Researcher: The target is a DUF2829 domain-containing protein from Rhizobiaceae: MSAPIHCFEIPKDTWYATIAALRDDGWRLEKGGGLDHAWAVLERDGMRVEMEYDIWQEGEMVVAAADAAKLKACLPAAILVKLGLF

The starting design is a 72-residue minibinder: PRYRRKYDYSLEEVIEIVTRYIENFNEDDDVDGFLEALEEFMEENEDEDAEELAELRKLRAKIRELIRAKYA

Modeller: Every structure and outcome here is a computed prediction, not a laboratory measurement.

Researcher: What does R5Y do in the binder's N-terminal loop?

Modeller: It is predicted to weaken binding. Arg5 only grazes the target's Asp36, whereas Tyr5 rests against target Leu35. The binder shifts, making new hydrogen bonds along this loop but losing contacts with target Lys12, Glu52 and Ile55, apparently a poor trade. The starting design stays.

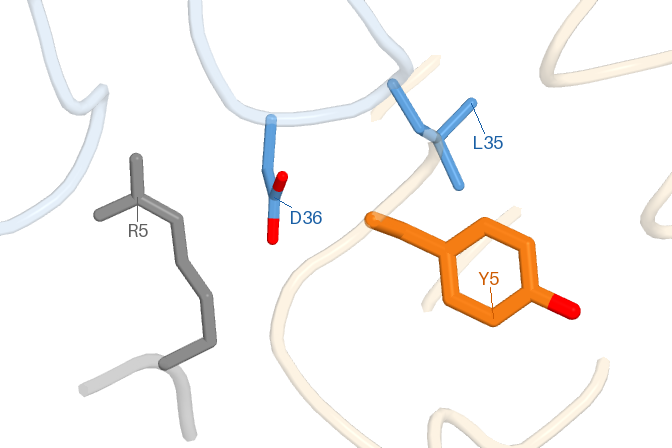
R5Y near target Leu35 and Asp36, with the old binder laid onto the new pose, the old side chain gray, the new one orange and target residues blue. Each close-up shows one of several predicted models, with close polar atoms joined by dashes; a bond that most other predictions lack is treated as absent in the text.

Researcher: And L38E, in helix 2?

Modeller: Predicted binding is far weaker. Binder Leu38 makes only marginal contact with target Leu35, and the variant cannot be placed reliably. A charge may be unwelcome near that hydrophobic side chain, or may disturb the binder's own packing.

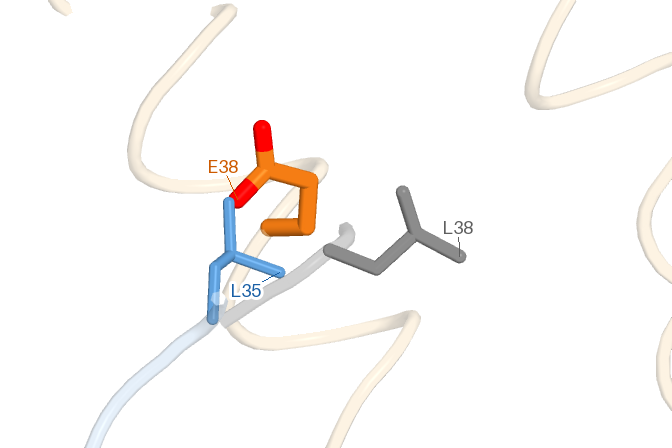
L38E laid onto the earlier pose, beside target Leu35.

Researcher: How does the loop pair Y9H+D29L fare?

Modeller: The modelled interaction gets weaker. His9 keeps Tyr9's hydrogen bond to target Asp36 but loses the one to Trp56. Leu29 still touches target Tyr16, but cannot reproduce Asp29's hydrogen bond to it or the salt bridge with target Lys12. The pose also shifts, and either substitution could be responsible.

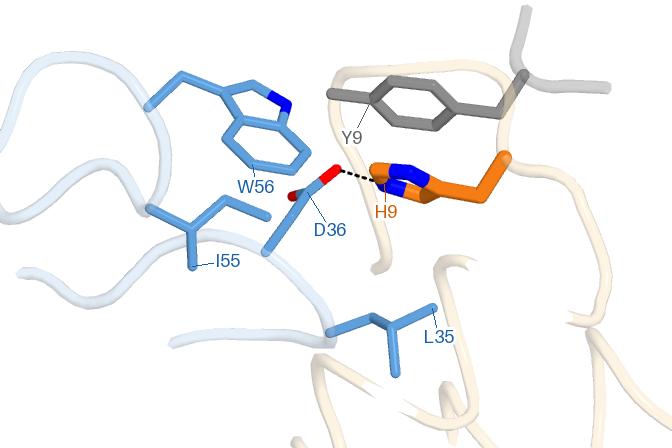
Y9H with target Leu35, Asp36, Ile55 and Trp56.

Researcher: What about Y9W+D29E at the same positions?

Modeller: This variant is predicted to bind far worse. Trp9 lies against target Asp36 and Trp56 without hydrogen bonding to either. The longer Glu29 preserves the salt bridge with target Lys12 but loses the hydrogen bond to Tyr16, and the binder moves. Keeping a ring and a negative charge at these positions seems insufficient.

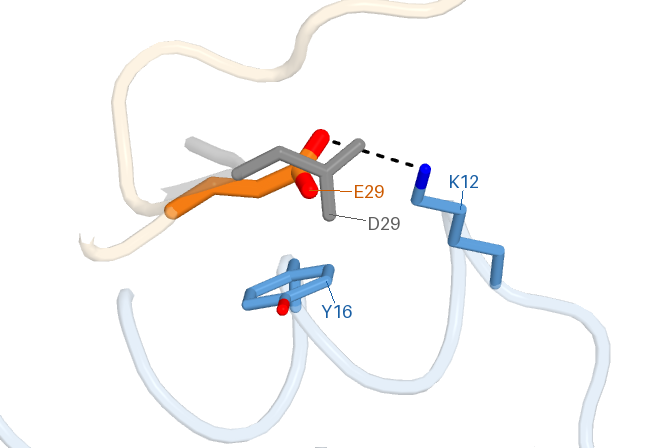
D29E with target Lys12 and Tyr16.

Researcher: What happens with P1S+A37D?

Modeller: Predicted binding is stronger, making this the best design so far. Binder position 1 has no lasting target contact either way. In helix 2, Ala37 simply touches target Leu35, while Asp37 also meets Gly34 and hydrogen bonds to the Leu35 backbone. A carboxylate suits an exposed backbone NH, so this is the likelier source of the gain, though neither substitution is tested alone.

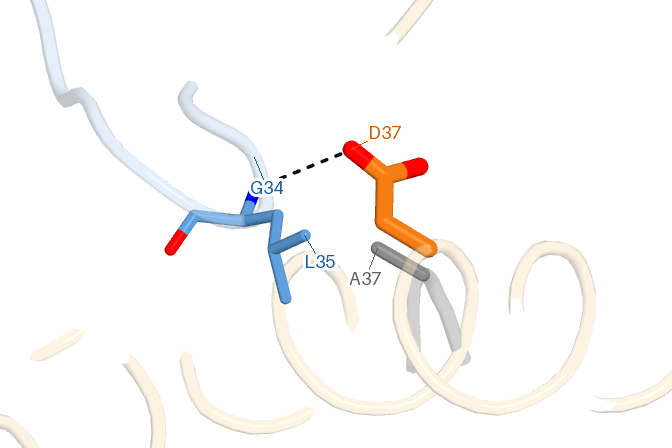
A37D with target Gly34 and Leu35.

Researcher: Building on that design, what does R5A+F34I do?

Modeller: It is expected to reduce affinity. In the best design so far, binder Arg5 forms salt bridges with target Asp36 and Asp54 and leans on His37. Alanine loses all of that, while Ile34 in helix 2 touches target Leu35 as Phe34 does. The lost charge pairing is a plausible cause.

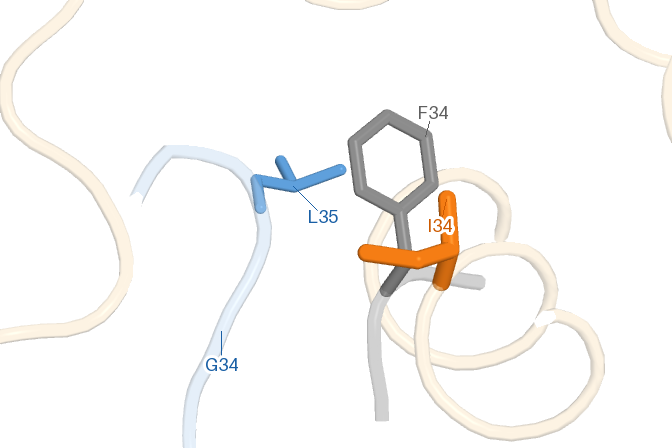
F34I with target Gly34 and Leu35.

Researcher: And N26H+F34N?

Modeller: Predicted binding is about the same, so neither is kept. In the loop between the binder's helices, His26 preserves Asn26's hydrogen bond to target Asp13 and its packing against Lys12 and Tyr16. Asn34 adds a hydrogen bond to the target's Leu35 backbone, but binder Ile17 leaves target Ile55 and Trp56. The gains and losses may cancel.

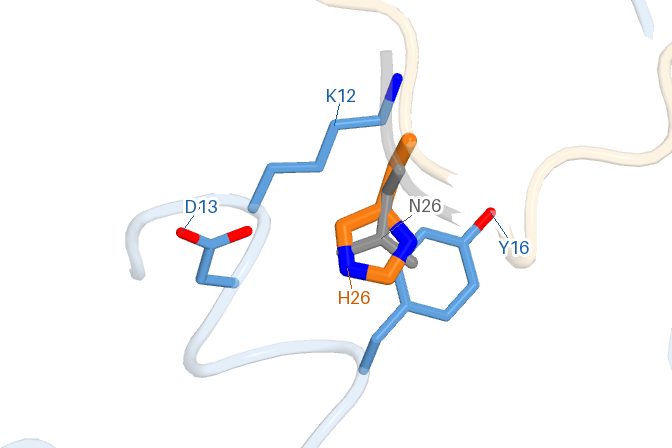
N26H with target Lys12, Asp13 and Tyr16.

Researcher: What comes of R5E+D30H?

Modeller: The pair is predicted to weaken binding. Loop residue Asp30 only skims the target, whereas His30 settles against its Gly32 to Gly34 stretch and hydrogen bonds to the backbones of Gly34 and His37. However, the pose shifts and Glu5 forfeits the salt bridges with target Asp36 and Asp54. That charge reversal may mask any benefit from the histidine.

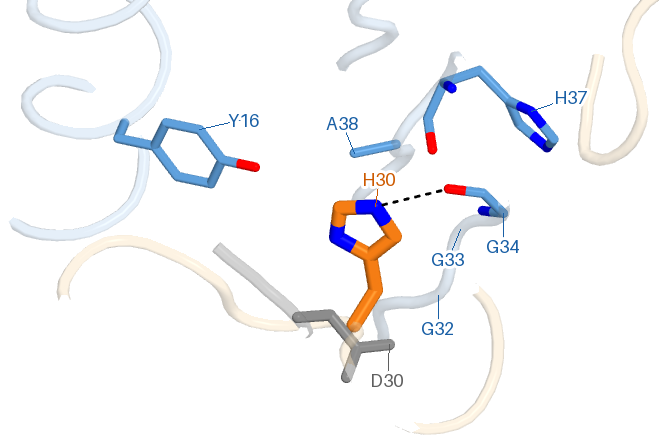
D30H with target Gly32, Gly33, Gly34, His37 and Ala38.

Researcher: How about D28M+L38V?

Modeller: The modelled interaction gets much weaker. Beforehand, binder Asp28 sits against target Tyr16, and binder Leu38 against target Leu35. The variant has no trustworthy pose, so contacts cannot show which change matters.

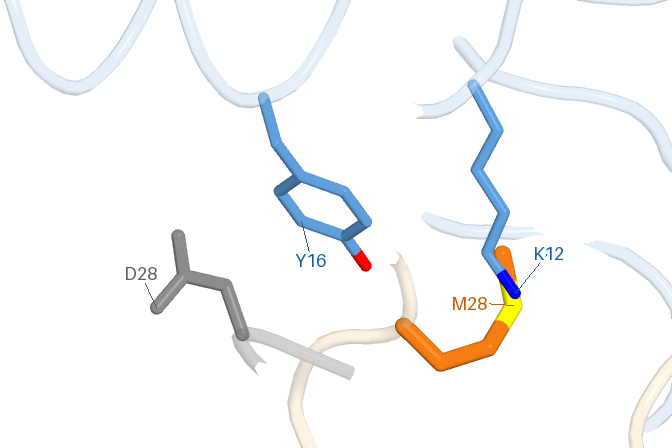
D28M laid onto the earlier pose, near target Lys12 and Tyr16.

Researcher: What does N26E do by itself?

Modeller: It is expected to reduce affinity sharply. Binder Asn26 hydrogen bonds to target Asp13, and glutamate would bring a longer, negatively charged side chain up to that acid. Repulsion is a reasonable inference, although the variant's placement is too uncertain to show it.

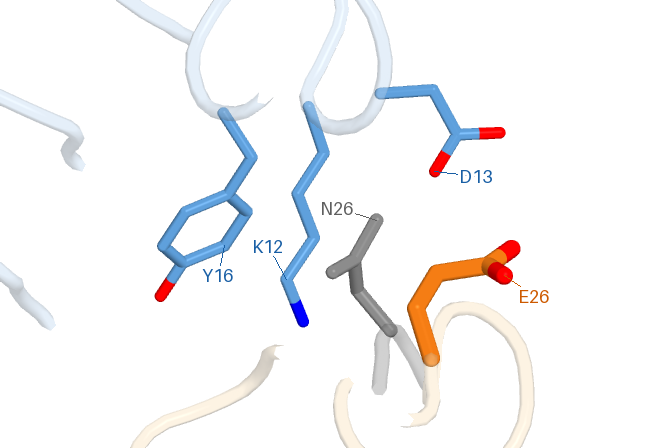
N26E laid onto the earlier pose, with target Lys12, Asp13 and Tyr16.

Researcher: And Y9L+F25L, both in loops?

Modeller: Predicted binding is far weaker, with no dependable pose. Leucine cannot supply the hydrogen bonds that binder Tyr9 makes to target Asp36 and Trp56. Binder Phe25 hardly reaches target Lys12, but it might support its own loop, so both substitutions remain suspects.

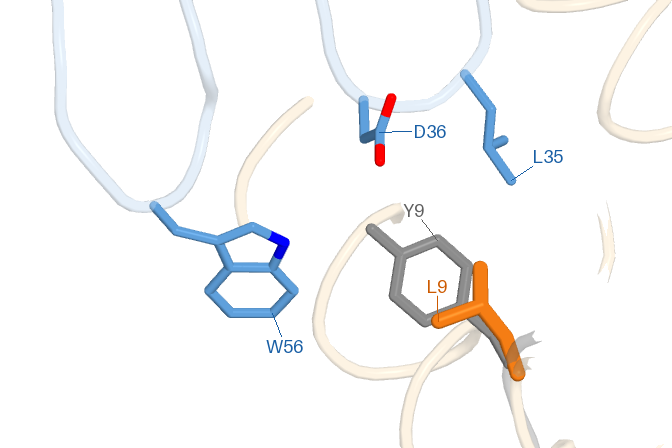
Y9L laid onto the earlier pose, with target Leu35, Asp36 and Trp56.

Researcher: What about I17V+F34A, one in each helix?

Modeller: This variant is predicted to bind better and becomes the best design so far. Val17 gives up Ile17's contact with target Ile55 but keeps Leu35 and Trp56, and Ala34 still reaches Leu35. Around that target leucine, binder Val18 comes into contact while Tyr7 and Val14 withdraw. Smaller side chains may let it seat differently between the helices, but the credit belongs to the pair.

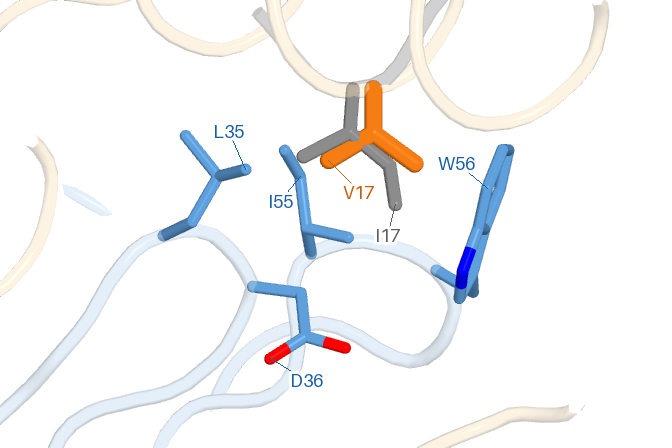
I17V with target Leu35, Asp36, Ile55 and Trp56.

Researcher: From there, how does Y9E+N26P do?

Modeller: It is predicted to bind far worse, and no clear arrangement of the complex emerges. Glu9 would put an acid where tyrosine hydrogen bonds to target Asp36. Pro26 cannot donate asparagine's hydrogen bond to target Asp13, and it restricts the loop's backbone. Either could account for the result.

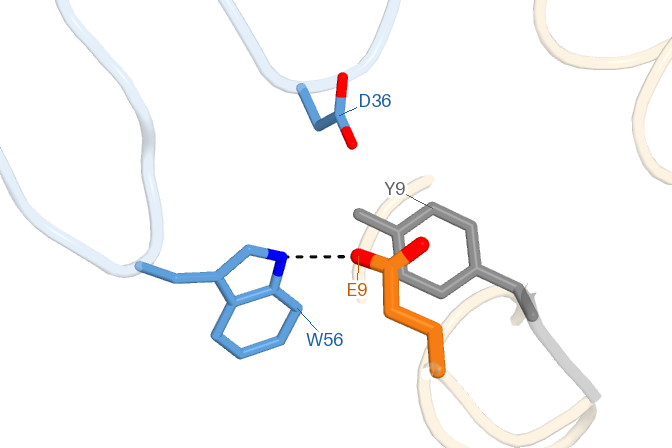
Y9E with target Asp36 and Trp56.

Researcher: And V17I+Y21F in helix 1?

Modeller: The modelled interaction is essentially unchanged, so Val17 and Tyr21 stay. Ile17 adds target Asp36 to valine's contacts with Leu35 and Trp56, and Phe21 meets Leu35 as tyrosine does. The hydroxyl at binder position 21 looks dispensable in this pairing. Binder Tyr9 also loses its hydrogen bond to target Trp56, suggesting that this bond is not essential by itself.

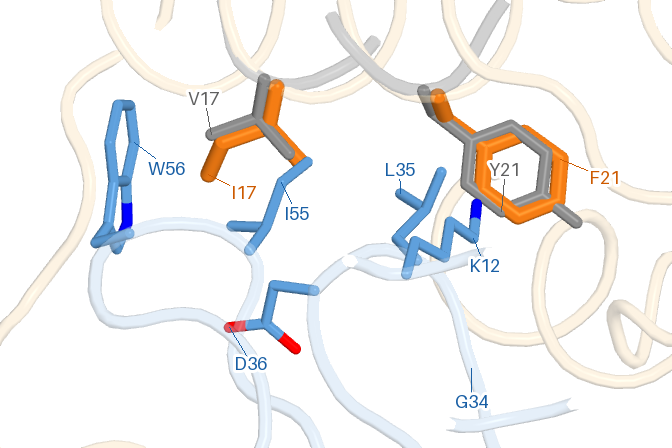
V17I+Y21F with target residues including Leu35, Asp36, Ile55 and Trp56.

Researcher: What does V18A do in the same helix?

Modeller: It is expected to enhance affinity, and it is carried forward. Val18 presses against target Leu35, while Ala18 only brushes it. Meanwhile, binder Leu38 gains contact with Leu35, Val17 with target Asp36, and Tyr3 with target His37. Since the substituted residue itself touches less, the benefit is probably indirect, with less bulk letting other residues settle in.

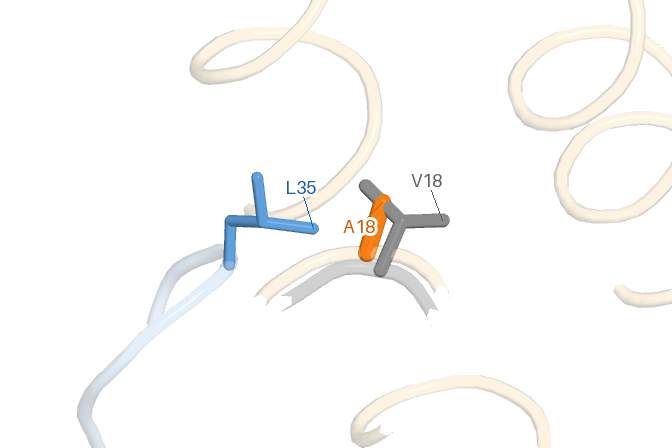
V18A beside target Leu35.

Researcher: How does D29Q compare with that design?

Modeller: Predicted binding is much weaker. Gln29 stays against target Lys12 and Tyr16, but the salt bridge to Lys12 becomes a hydrogen bond, and the hydrogen bond to Tyr16 disappears. Binder Glu16 and Arg20 also come away from target Trp56. As a lone substitution, this points to the value of aspartate's short, charged side chain.

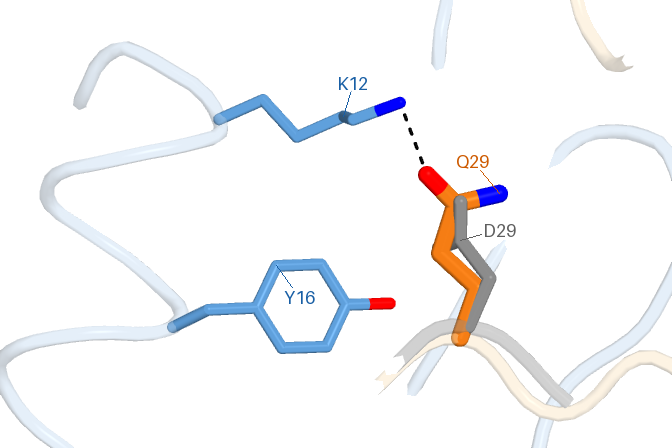
D29Q with target Lys12 and Tyr16.

Researcher: What happens with Y21E+N26V?

Modeller: The pair is predicted to weaken binding greatly, leaving the binder's position uncertain. Glu21 replaces a ring lying against target Leu35 with a charge, and Val26 has no side-chain donor for target Asp13. Both look chemically mismatched, but their effects cannot be separated.

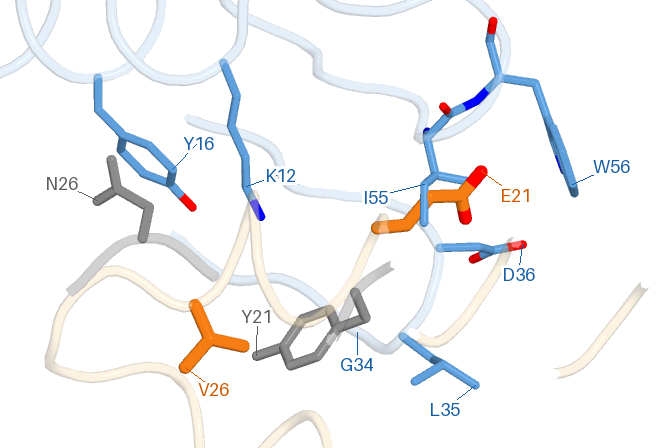
Y21E+N26V laid onto the earlier pose, with target residues including Lys12, Tyr16 and Leu35.

Researcher: And the loop substitutions Y7M+D28V?

Modeller: The modelled interaction gets far weaker. Binder Tyr7 hydrogen bonds to target Asp54 and rests on Trp56, whereas Met7 finds no stable contact. Binder Glu16 and Arg20 lose Trp56 as well. Val28 keeps Asp28's contact with target Tyr16 and adds Ile19, so the visible losses point more toward position 7, without proving it.

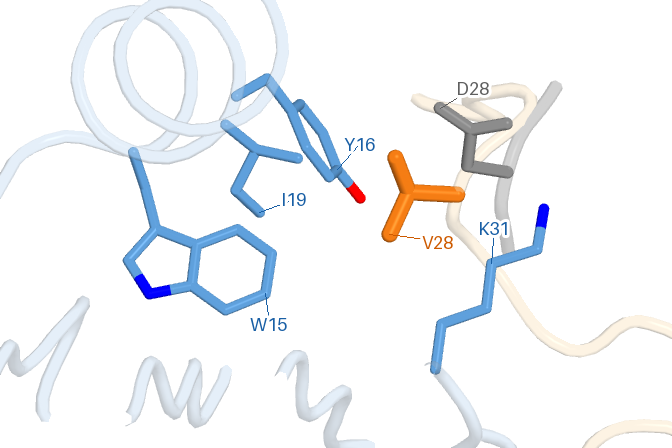
D28V with target Trp15, Tyr16, Ile19 and Lys31, the old binder laid onto the new pose.

Researcher: What about Y9W+N26K?

Modeller: That variant is predicted to bind much worse. Lys26 forms a salt bridge with target Asp13 in place of asparagine's hydrogen bond. Trp9, however, loses tyrosine's hydrogen bonds and its packing against target Trp56, merely touching Asp36. The new charge pair may be outweighed by those losses, or may not help at all.

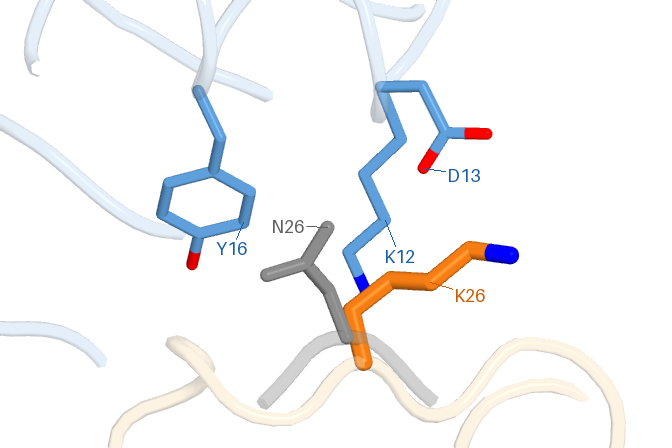
N26K with target Lys12, Asp13 and Tyr16.

Researcher: Which design is best overall?

Modeller: The one carrying P1S+I17V+V18A+F34A+A37D, which is predicted to bind far better than the start and has a confidently modelled interface: SRYRRKYDYSLEEVIEVATRYIENFNEDDDVDGALEDLEEFMEENEDEDAEELAELRKLRAKIRELIRAKYA

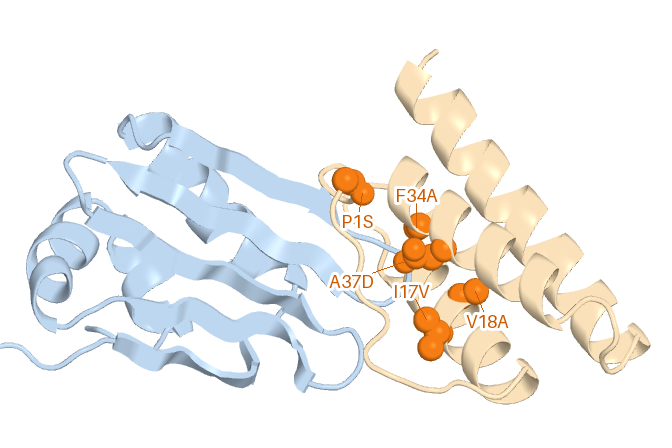
The whole final complex, with the target pale blue, the binder pale orange and side chains that differ from the start as orange spheres.

Researcher: What does this target want from a binder?

Modeller: Around target Leu35, the predictions favor compact hydrophobic side chains at binder positions 17, 18 and 34, alongside a ring at 21 and leucine at 38. Aspartate at 37 adds a hydrogen bond to the target's backbone. Among the retained substitutions, only V18A shows its benefit alone.

At target Asp36, Asp54 and Trp56, they favor tyrosines at binder positions 7 and 9, which combine packing with hydrogen bonding, although both are only ever replaced in paired substitutions. Positive charge nearby also seems to suit these acids: every variant that replaces Arg5 is predicted to bind worse, and binder Lys6 pairs with Asp54 in the final design. Binder Glu16 and Arg20 help cover Trp56.

At target Lys12, Asp13 and Tyr16, they favor a hydrogen bond donor such as asparagine at binder position 26, with histidine apparently tolerated. Position 29 does best with aspartate, the only residue tried there that both pairs with Lys12 and hydrogen bonds to Tyr16.

The predictions argue against glutamate at binder position 26 or 38, against replacing Asp29 or the loop tyrosines, and against assuming that a new contact makes up for an established one.